The site on adenylosuccinate lyase set a two-sided chemical problem. It is largely helical and crowded with tryptophan and other aromatic side chains, which favor greasy contact, yet arginines run all through it, bringing positive charge and a demand for polar partners. A nanobody had to satisfy both with three loops and a little framework. All structures and all changes in binding described here were computed by a model; none was measured.

Target, adenylosuccinate lyase (bacterial): MLHRHLNHQRYTLAAIDDAIARGRWGDWAELRQAALSDPVLLDKIERVCQARTADPYAQRYHFWRHYAQQHRASA
Starting nanobody: QVQLVESGGGSVQAGGSLRLSCAASGVTINKNLMGWFRQAPGKQREFVAAIMPGTTLGYYADSVKGRFTITRDNAKNTMYLQMDSLKPEDTAVYYCNAVGLFSGPYLQSYWGQGTQVTVSS

Predicted complex (target, then binder):
């Protein structure tokens, strides 16, 4: 479960967007876990969130944008 | 049924402090993503702060980082936003938000009714 699904190459921008907008807690947990060890994935998450500013799910994208920013700054 | 009730808003001079509360029912704040958003007149609702389930680590918008602190009290099932060094730009209606799996296969958002914060120069 953890090994292959934590690879940033498996997370396309579309897959990240889908996880944020329609994912379950498990999908969010997998994304967080993958992002903890992968600054490239944090950059992708931020890009997805910046592209979705007018989306009705904006609260989730604003959380994930700031999550990505804070974990990069904390690294 | 999920219900979120904000309180603690009011008027304050610039540089002052307020503490907002969000009392939750129908949801356990420690098991869900809890957050604060705000909306100033004529602007889109914007993220202020959030706290992940099972942690004490808060996440903040750049405009409030270092001035605002999000916390929760699991015994009271209540989330707080301590707002220090308030600026006129912080004037907005502040909304409590919960994100979690309450029904169905996807994460859902619930919102409180909001509490007004007014910061005068």
């Amino acid at each position: 479960m953890l090994h292959r699904h934590l690879n940033h190459q498996r997370y396309t921008l579309a897959a990240i967007d889908d996880a944020i907008a329609r994912g379950r807690w498990g999908d969010w947990a997998e994304l967080r876990q993958a992002a903890l060890s992968d600054p490239v994935l944090l950059d992708k998450i931020e890009r997805v969130c910046q592209a979705r500013t007018a989306d009705p799910y904006a609260q989730r994208y604003h959380f994930w944008r700031h999550y990505a920013q804070q974990h990069r700054a904390s690294a | 049924q999920v219900q979120l009730v904000e309180s603690g808003g009011g008027s304050v001079q610039a540089g002052g402090s307020l503490r907002l509360s969000c009392a939750a029912s129908g949801v356990t704040i420690n098991k869900n993503l809890m957050g604060w958003f705000r909306q100033a007149p004529g602007k889109q609702r914007e993220f202020v702060a959030a706290i992940m389930p099972g942690t004490t680590l808060g996440y903040y918008a750049d405009s409030v980082k270092g001035r605002f602190t999000i916390t929760r009290d699991n015994a009271k099932n209540t989330m707080y936003l301590q707002m220090d060094s308030l600026k006129p730009e912080d004037t907005a209606v502040y909304y409590c938000n919960a994100v979690g799996l309450f029904s169905g296969p996807y994460l859902q958002s619930y919102w409180g009714q909001g509490t007004q914060v007014t910061v005068s120069s």

Residues were numbered sequentially along each chain, not by an antibody scheme. On the target, W25, W28, F63, W64 and Y67 supplied most of the aromatic surface, R22, R24, R32 and R60 the charge, and Q59 and Q70 neutral polar groups. The model could not place the starting binder dependably, so its contacts were unknown.

The first design carried M52->N + Y59->N, both in CDR2 of the binder. With no dependable placement, neither old side chain could be assigned a partner. The pair is expected to lower affinity for the target. The new model was no better placed, so contacts explained nothing. A cautious inference is that two greasy side chains were exchanged for small polar ones, a poor trade against an aromatic surface.

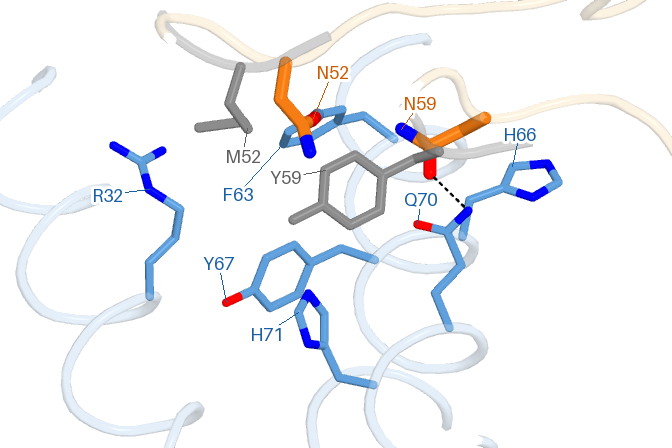
Close-up of Y59->N and M52->N, old side chains gray and new ones orange, with target residues R32, F63, H66, Y67, Q70 and H71 in blue. Here and below, any dashes link polar atoms that lie close in one sampled model; the text counts only contacts that most of the models share.

The next design, again built on the starting binder, joined M52->Q in CDR2 to L101->R in CDR3. The old contacts were still unassigned. Carrying both edits, the binder is probably weaker than the best design so far. No reliable pose emerged. R101 brought positive charge toward a site already rich in arginine, which may have hurt, but the edits were not separated.

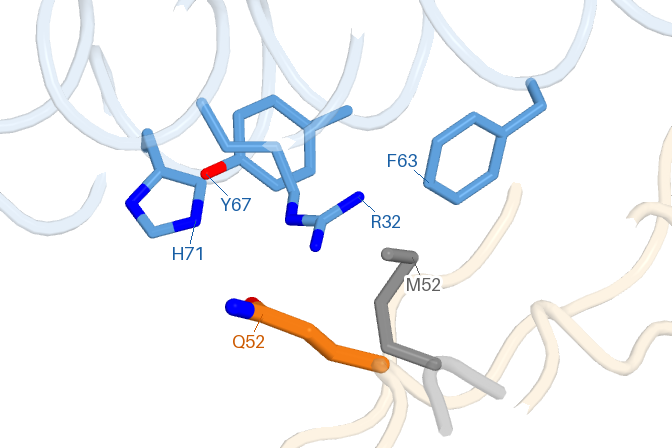
Close-up of M52->Q, with target residues R32, F63, Y67 and H71.

Tried on the same starting binder: G58->H in CDR2 + Y106->Q + S109->E in CDR3. What G58, Y106 and S109 had touched was unknown. Binding to the target drops, per model. The placement stayed unreliable, and the loss could not be pinned on any one edit. It did suggest that adding an acid, as at E109, was not enough by itself to rescue a design.

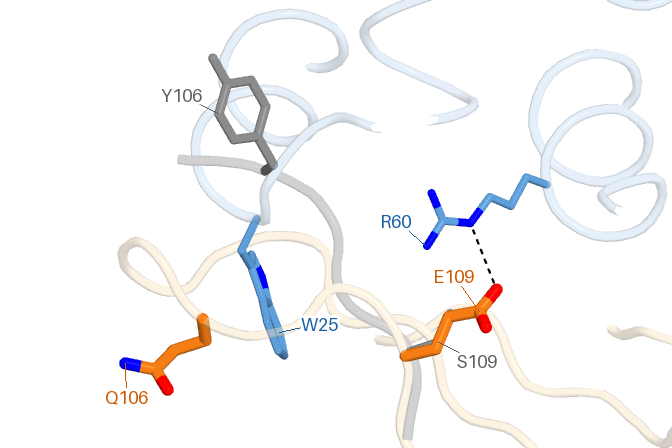
Close-up of Y106->Q and S109->E, the old binder laid onto the new pose, with target residues W25 and R60.

Then came a single edit to the starting binder, P105->D in CDR3, at a position whose contacts were also unassigned. Relative to the best design so far, it makes the binder a far better one, by prediction. The complex could now be placed, though D105 itself held no steady contact with the target. The contacts therefore did not explain the gain; attraction between the new negative charge and the site's arginines was a reasonable guess. P105->D was carried forward.

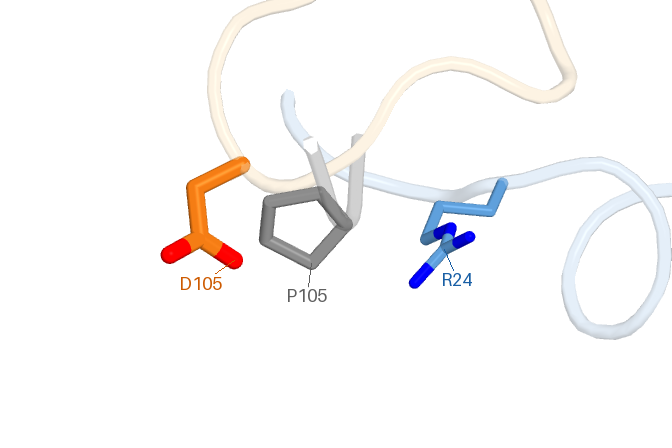
Close-up of P105->D, with target residue R24.

On that base, K31->W + L33->Y changed two CDR1 residues. K31 had no lasting contact, while L33 lay against W28 and F63 of the target. Entry for the pair; relative to the best design so far, predicted binding deteriorates severely. The dependable pose was lost, leaving no new contacts to read. Either edit could have been responsible.

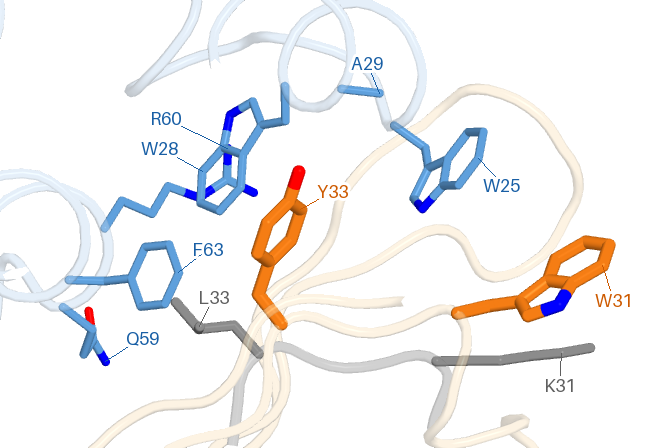
Close-up of L33->Y and K31->W, with target residues W25, W28, A29, Q59, R60 and F63.

The following design kept K31 and tested L33->Y alone, again replacing the leucine that sat against W28 and F63. Consider this edit, which tends to worsen binding, and by a large margin in the model. The pose was lost once more, so tyrosine at 33 was damaging without any help from W31. Its larger, more polar side chain probably did not fit where leucine had been.

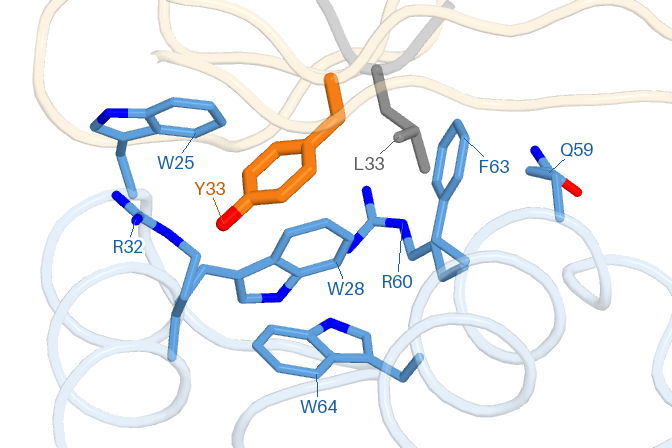
Close-up of L33->Y, with target residues W25, W28, R32, Q59, R60, F63 and W64.

Next, L33->G + P53->F + N97->G touched all three loops. L33 contacted W28 and F63, P53 contacted W25, and N97 hydrogen-bonded to Q59. The trio is expected to raise affinity for the target, and all three edits were carried forward. The binder shifted on the site. F53 reached R32, W64 and Y67, while G33 and G97 kept only slight contacts. K31 now met W25, and framework residues F37 and F47 met F63; M52 and Y59 gave up some contacts. The broad aromatic contact of F53 may have helped, but the gain belonged to the trio.

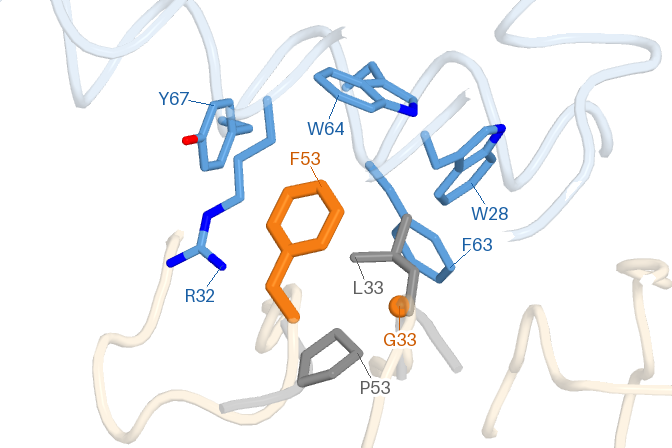
Close-up of P53->F and L33->G, the old binder laid onto the new pose, with target residues W28, R32, F63, W64 and Y67.

Two CDR1 edits followed, K31->W + N32->S. K31 lay against W25, and N32 only grazed it. Carrying both, the binder is probably stronger than the best design so far, and both stayed. W31 had no steady contact in this model, whereas S32 settled against W28. That one small contact hardly accounted for the improvement, and the edits were not tested apart.

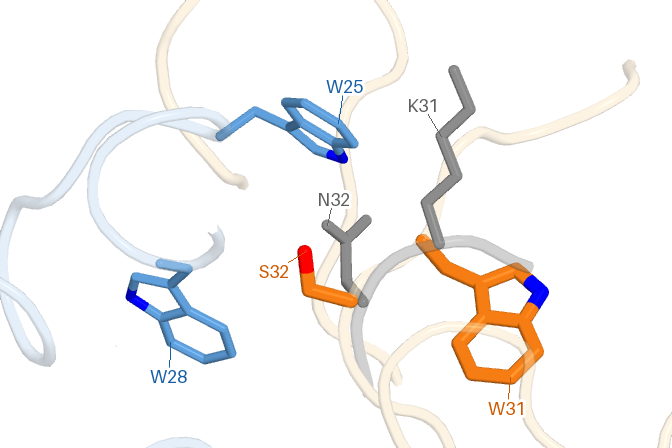
Close-up of N32->S and K31->W, with target residues W25 and W28.

Tried next, S32->Q + G35->P, also in CDR1. S32 touched W28, and G35 had a marginal contact with F63. Binding to the target drops sharply, per model. Q32 reached both W25 and W28, P35 met Q59 and F63, and Y106 gained R22. Against that, F37 and F47 lost F63, and F53 lost W28. Proline is more rigid than glycine and may have disturbed the neighboring framework, though Q32 could not be cleared.

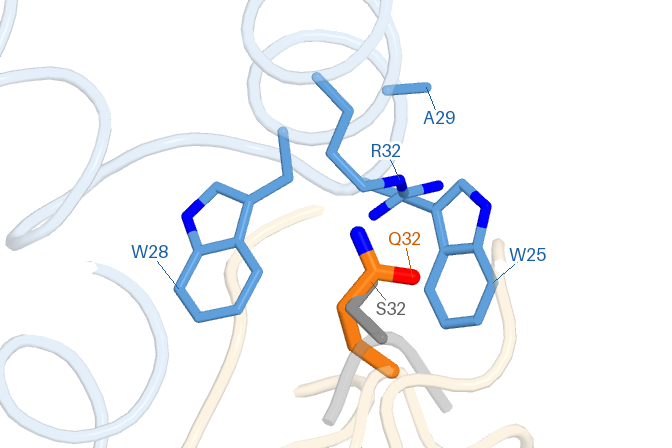
Close-up of S32->Q, with target residues W25, W28, A29 and R32.

From the same best design, L57->F in CDR2 was paired with A98->D in CDR3. L57 skimmed Q70 and H71; A98 made a hydrogen bond to Q59 through its backbone. Relative to the best design so far, the pair makes the binder a much poorer one, by prediction. No trustworthy pose remained. Both new side chains were larger, and D98 also added charge, so either might have upset the fit.

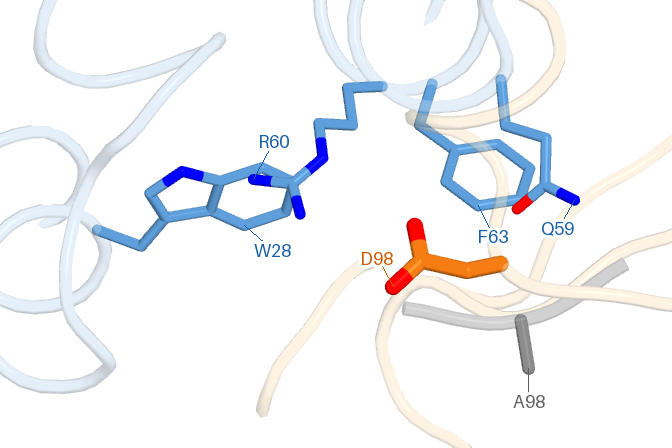
Close-up of A98->D, the variant laid onto the earlier design's pose, with target residues W28, Q59, R60 and F63.

The next entry was F53->P + G97->S, which put the original proline back in CDR2 and a new residue in CDR3. F53 was in contact with W28, R32, W64 and Y67; G97 had only faint contact with Q59 and F63. Relative to the best design so far, predicted binding improves, and both edits were kept. P53 met W25 and W28, while S97 hydrogen-bonded to Q59 and touched F63. W31 now contacted W25 and bonded to it through its backbone, and M52 gained W28. S32 lost W28, Y59 its hydrogen bond to H71, and A98 its backbone bond to Q59. Serine's small polar side chain seemed to suit Q59, but the two edits shared the gain.

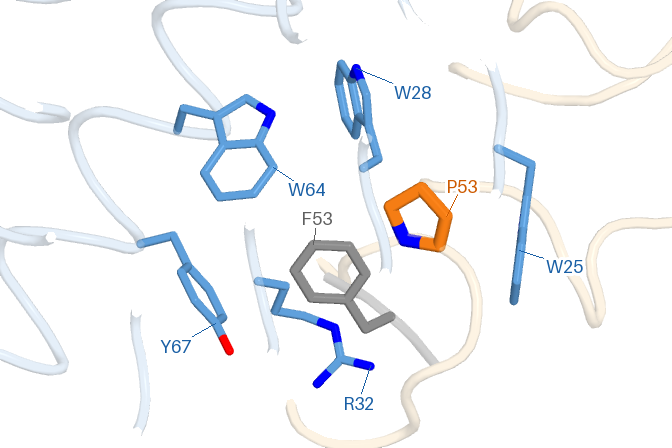
Close-up of F53->P, with target residues W25, W28, R32, W64 and Y67.

Consider Y59->V + A98->Q + V99->Q, built on that design. The side chain of Y59 hydrogen-bonded to the backbone of F63 and lay against F63, H66, Y67 and Q70. A98 had a slight contact with Q59, and V99 met W28, R60 and F63. The trio tends to worsen binding, and the predicted loss was large. With no dependable pose left, the new contacts were unknown. Valine could not replace tyrosine's hydrogen bond, and glutamine was a more polar neighbor for W28 and F63 than valine; these were possible causes, not separated ones.

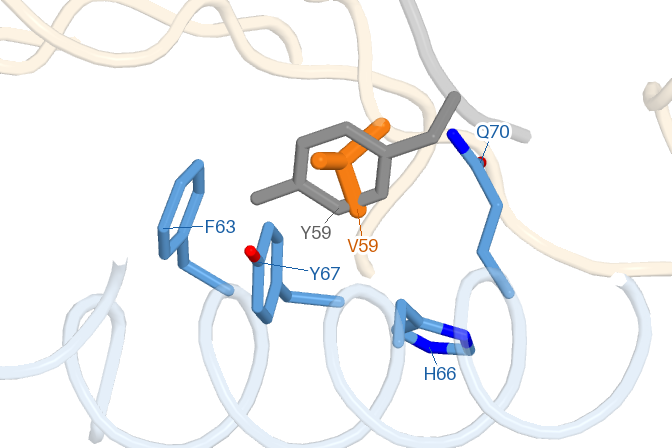
Close-up of Y59->V, with target residues F63, H66, Y67 and Q70.

L107->Y in CDR3 was tested alone. L107 touched R24, W25 and W28, and its backbone hydrogen-bonded to R60. The edit is expected to lower affinity for the target. Y107 kept R24 and W28 but lost W25 and the backbone bond to R60. W31 also lost its backbone bond to W25, and a new one from G58 to Q70 did not make up the difference. The bulkier, more polar tyrosine probably fit less well than leucine.

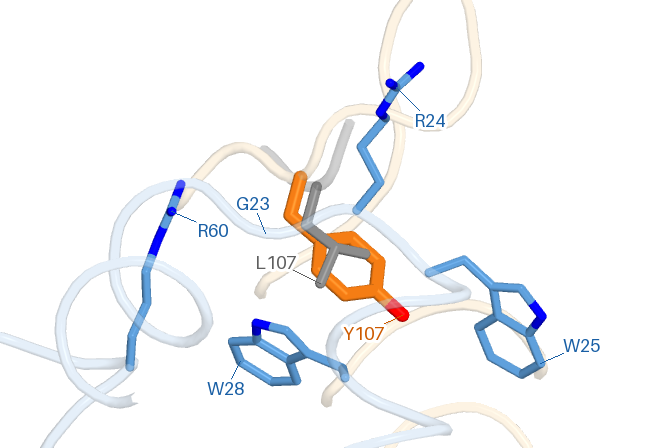
Close-up of L107->Y, with target residues G23, R24, W25, W28 and R60.

Next, A50->V + M52->Y in CDR2. A50 sat against F63, and M52 spanned W28, R32, F63, W64 and Y67. Carrying both edits, the binder is probably much weaker than the best design so far. The pose became unreliable. Both side chains grew, which may have crowded a well-filled contact, but the model did not show which one mattered.

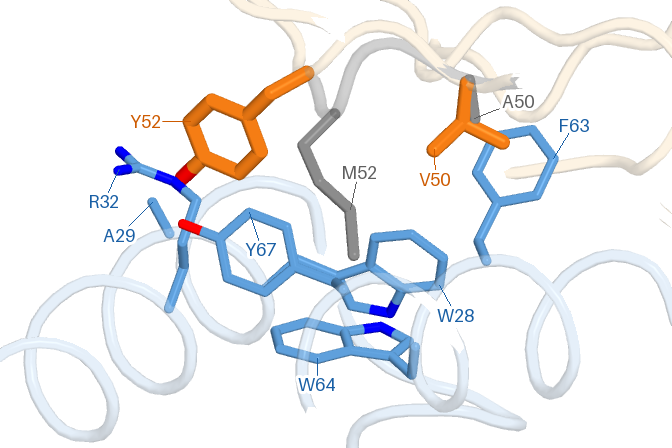
Close-up of M52->Y and A50->V, the variant laid onto the earlier design's pose, with target residues W28, A29, R32, F63, W64 and Y67.

Tried M34->R in CDR1 + L101->I in CDR3. M34 had a slight contact with F63 and L101 a slight one with W25. Binding to the target drops, per model. R34 still only brushed F63, while I101 made firmer contact with W25. N30 gained W25, S32 gained W28, and P53 exchanged W28 for R32, but W31 lost both its contact and its backbone bond with W25. Another positive charge near an arginine-rich site may have been unhelpful.

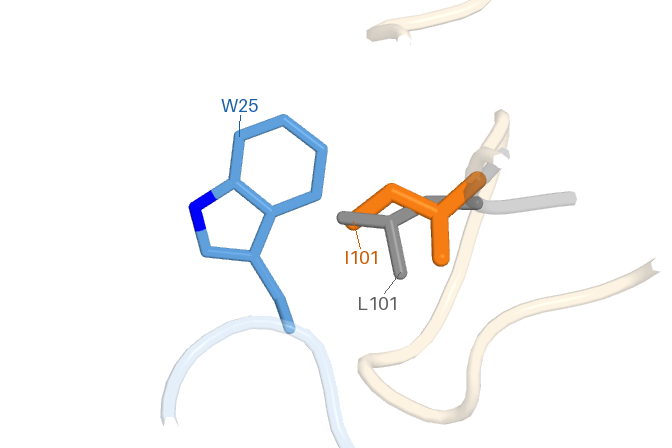
Close-up of L101->I, with target residue W25.

G33->S in CDR1 + S97->M in CDR3 came next. G33 had a faint contact with F63; S97 hydrogen-bonded to Q59 and also touched F63. Relative to the best design so far, the pair makes the binder a far poorer one, by prediction. The pose was lost. Methionine could not supply serine's side-chain hydrogen bond, a plausible cost, though S33 may have contributed.

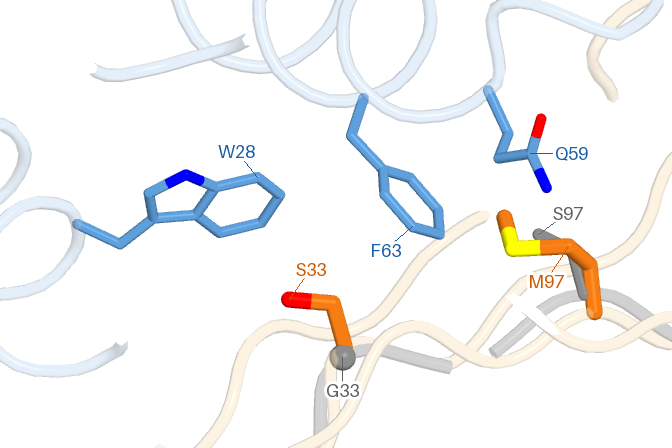
Close-up of S97->M and G33->S, with target residues W28, Q59 and F63.

The last design, S97->N + D105->P, restored two starting residues in CDR3. S97 bonded to Q59 and touched F63. D105 now formed a salt bridge with R24 and a backbone-to-backbone hydrogen bond with W25. Entry for the pair; relative to the best design so far, predicted binding deteriorates greatly. No dependable pose survived. Proline could not keep the salt bridge, which probably mattered, but N97 changed at the same time.

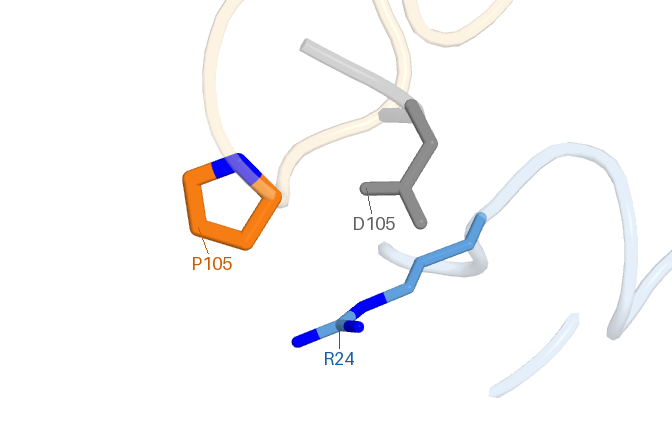
Close-up of D105->P, the variant laid onto the earlier design's pose, with target residue R24.

The best design overall was therefore the one made by F53->P + G97->S, predicted to bind far better than the starting binder. It differed from the start by K31->W, N32->S, L33->G, N97->S and P105->D.

Final nanobody: QVQLVESGGGSVQAGGSLRLSCAASGVTINWSGMGWFRQAPGKQREFVAAIMPGTTLGYYADSVKGRFTITRDNAKNTMYLQMDSLKPEDTAVYYCSAVGLFSGDYLQSYWGQGTQVTVSS

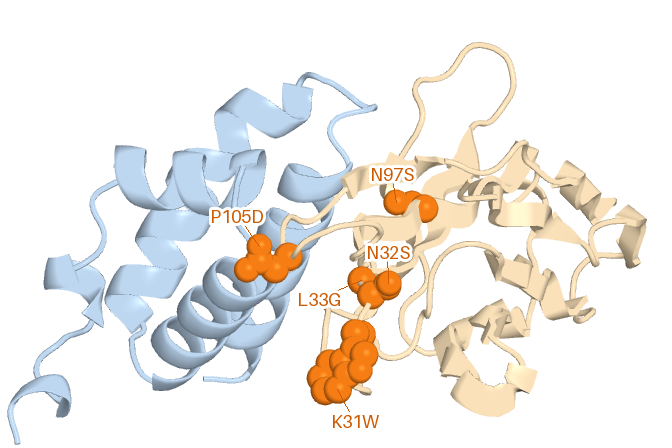
The whole final complex, target pale blue and binder pale orange, with side chains that differ from the start shown as orange spheres.

What the predictions favored was a greasy core with a few well-placed polar contacts. In CDR2, M52 lay across the aromatic cluster and Y59 combined aromatic contact with a hydrogen bond; every design that altered either was predicted to be worse, though always with other edits present. A50 called for a small side chain, with the same caution. Position 53 accepted phenylalanine in one improved combination, then proline in a better one.

In CDR3, the clearest preference was for an acid at 105, opposite R24: P105->D helped alone, and the design that reversed it lost heavily alongside another edit. Acid elsewhere, at 98 or 109, came with losses. Position 97 seemed to want a small polar residue near Q59, with serine favored. L107 was best left as leucine, since tyrosine was worse alone, and V99 probably should stay greasy.

In CDR1, position 33 should avoid tyrosine, and glycine was the best supported choice. W31 and S32 arrived together, so their separate worth remained open. Added arginines, at 34 and 101, appeared only in weaker predicted designs, which fits a site already rich in positive charge. The predictions favor guarding the greasy contacts, keeping the acid at 105, and avoiding extra bulk where the binder is already closely fitted.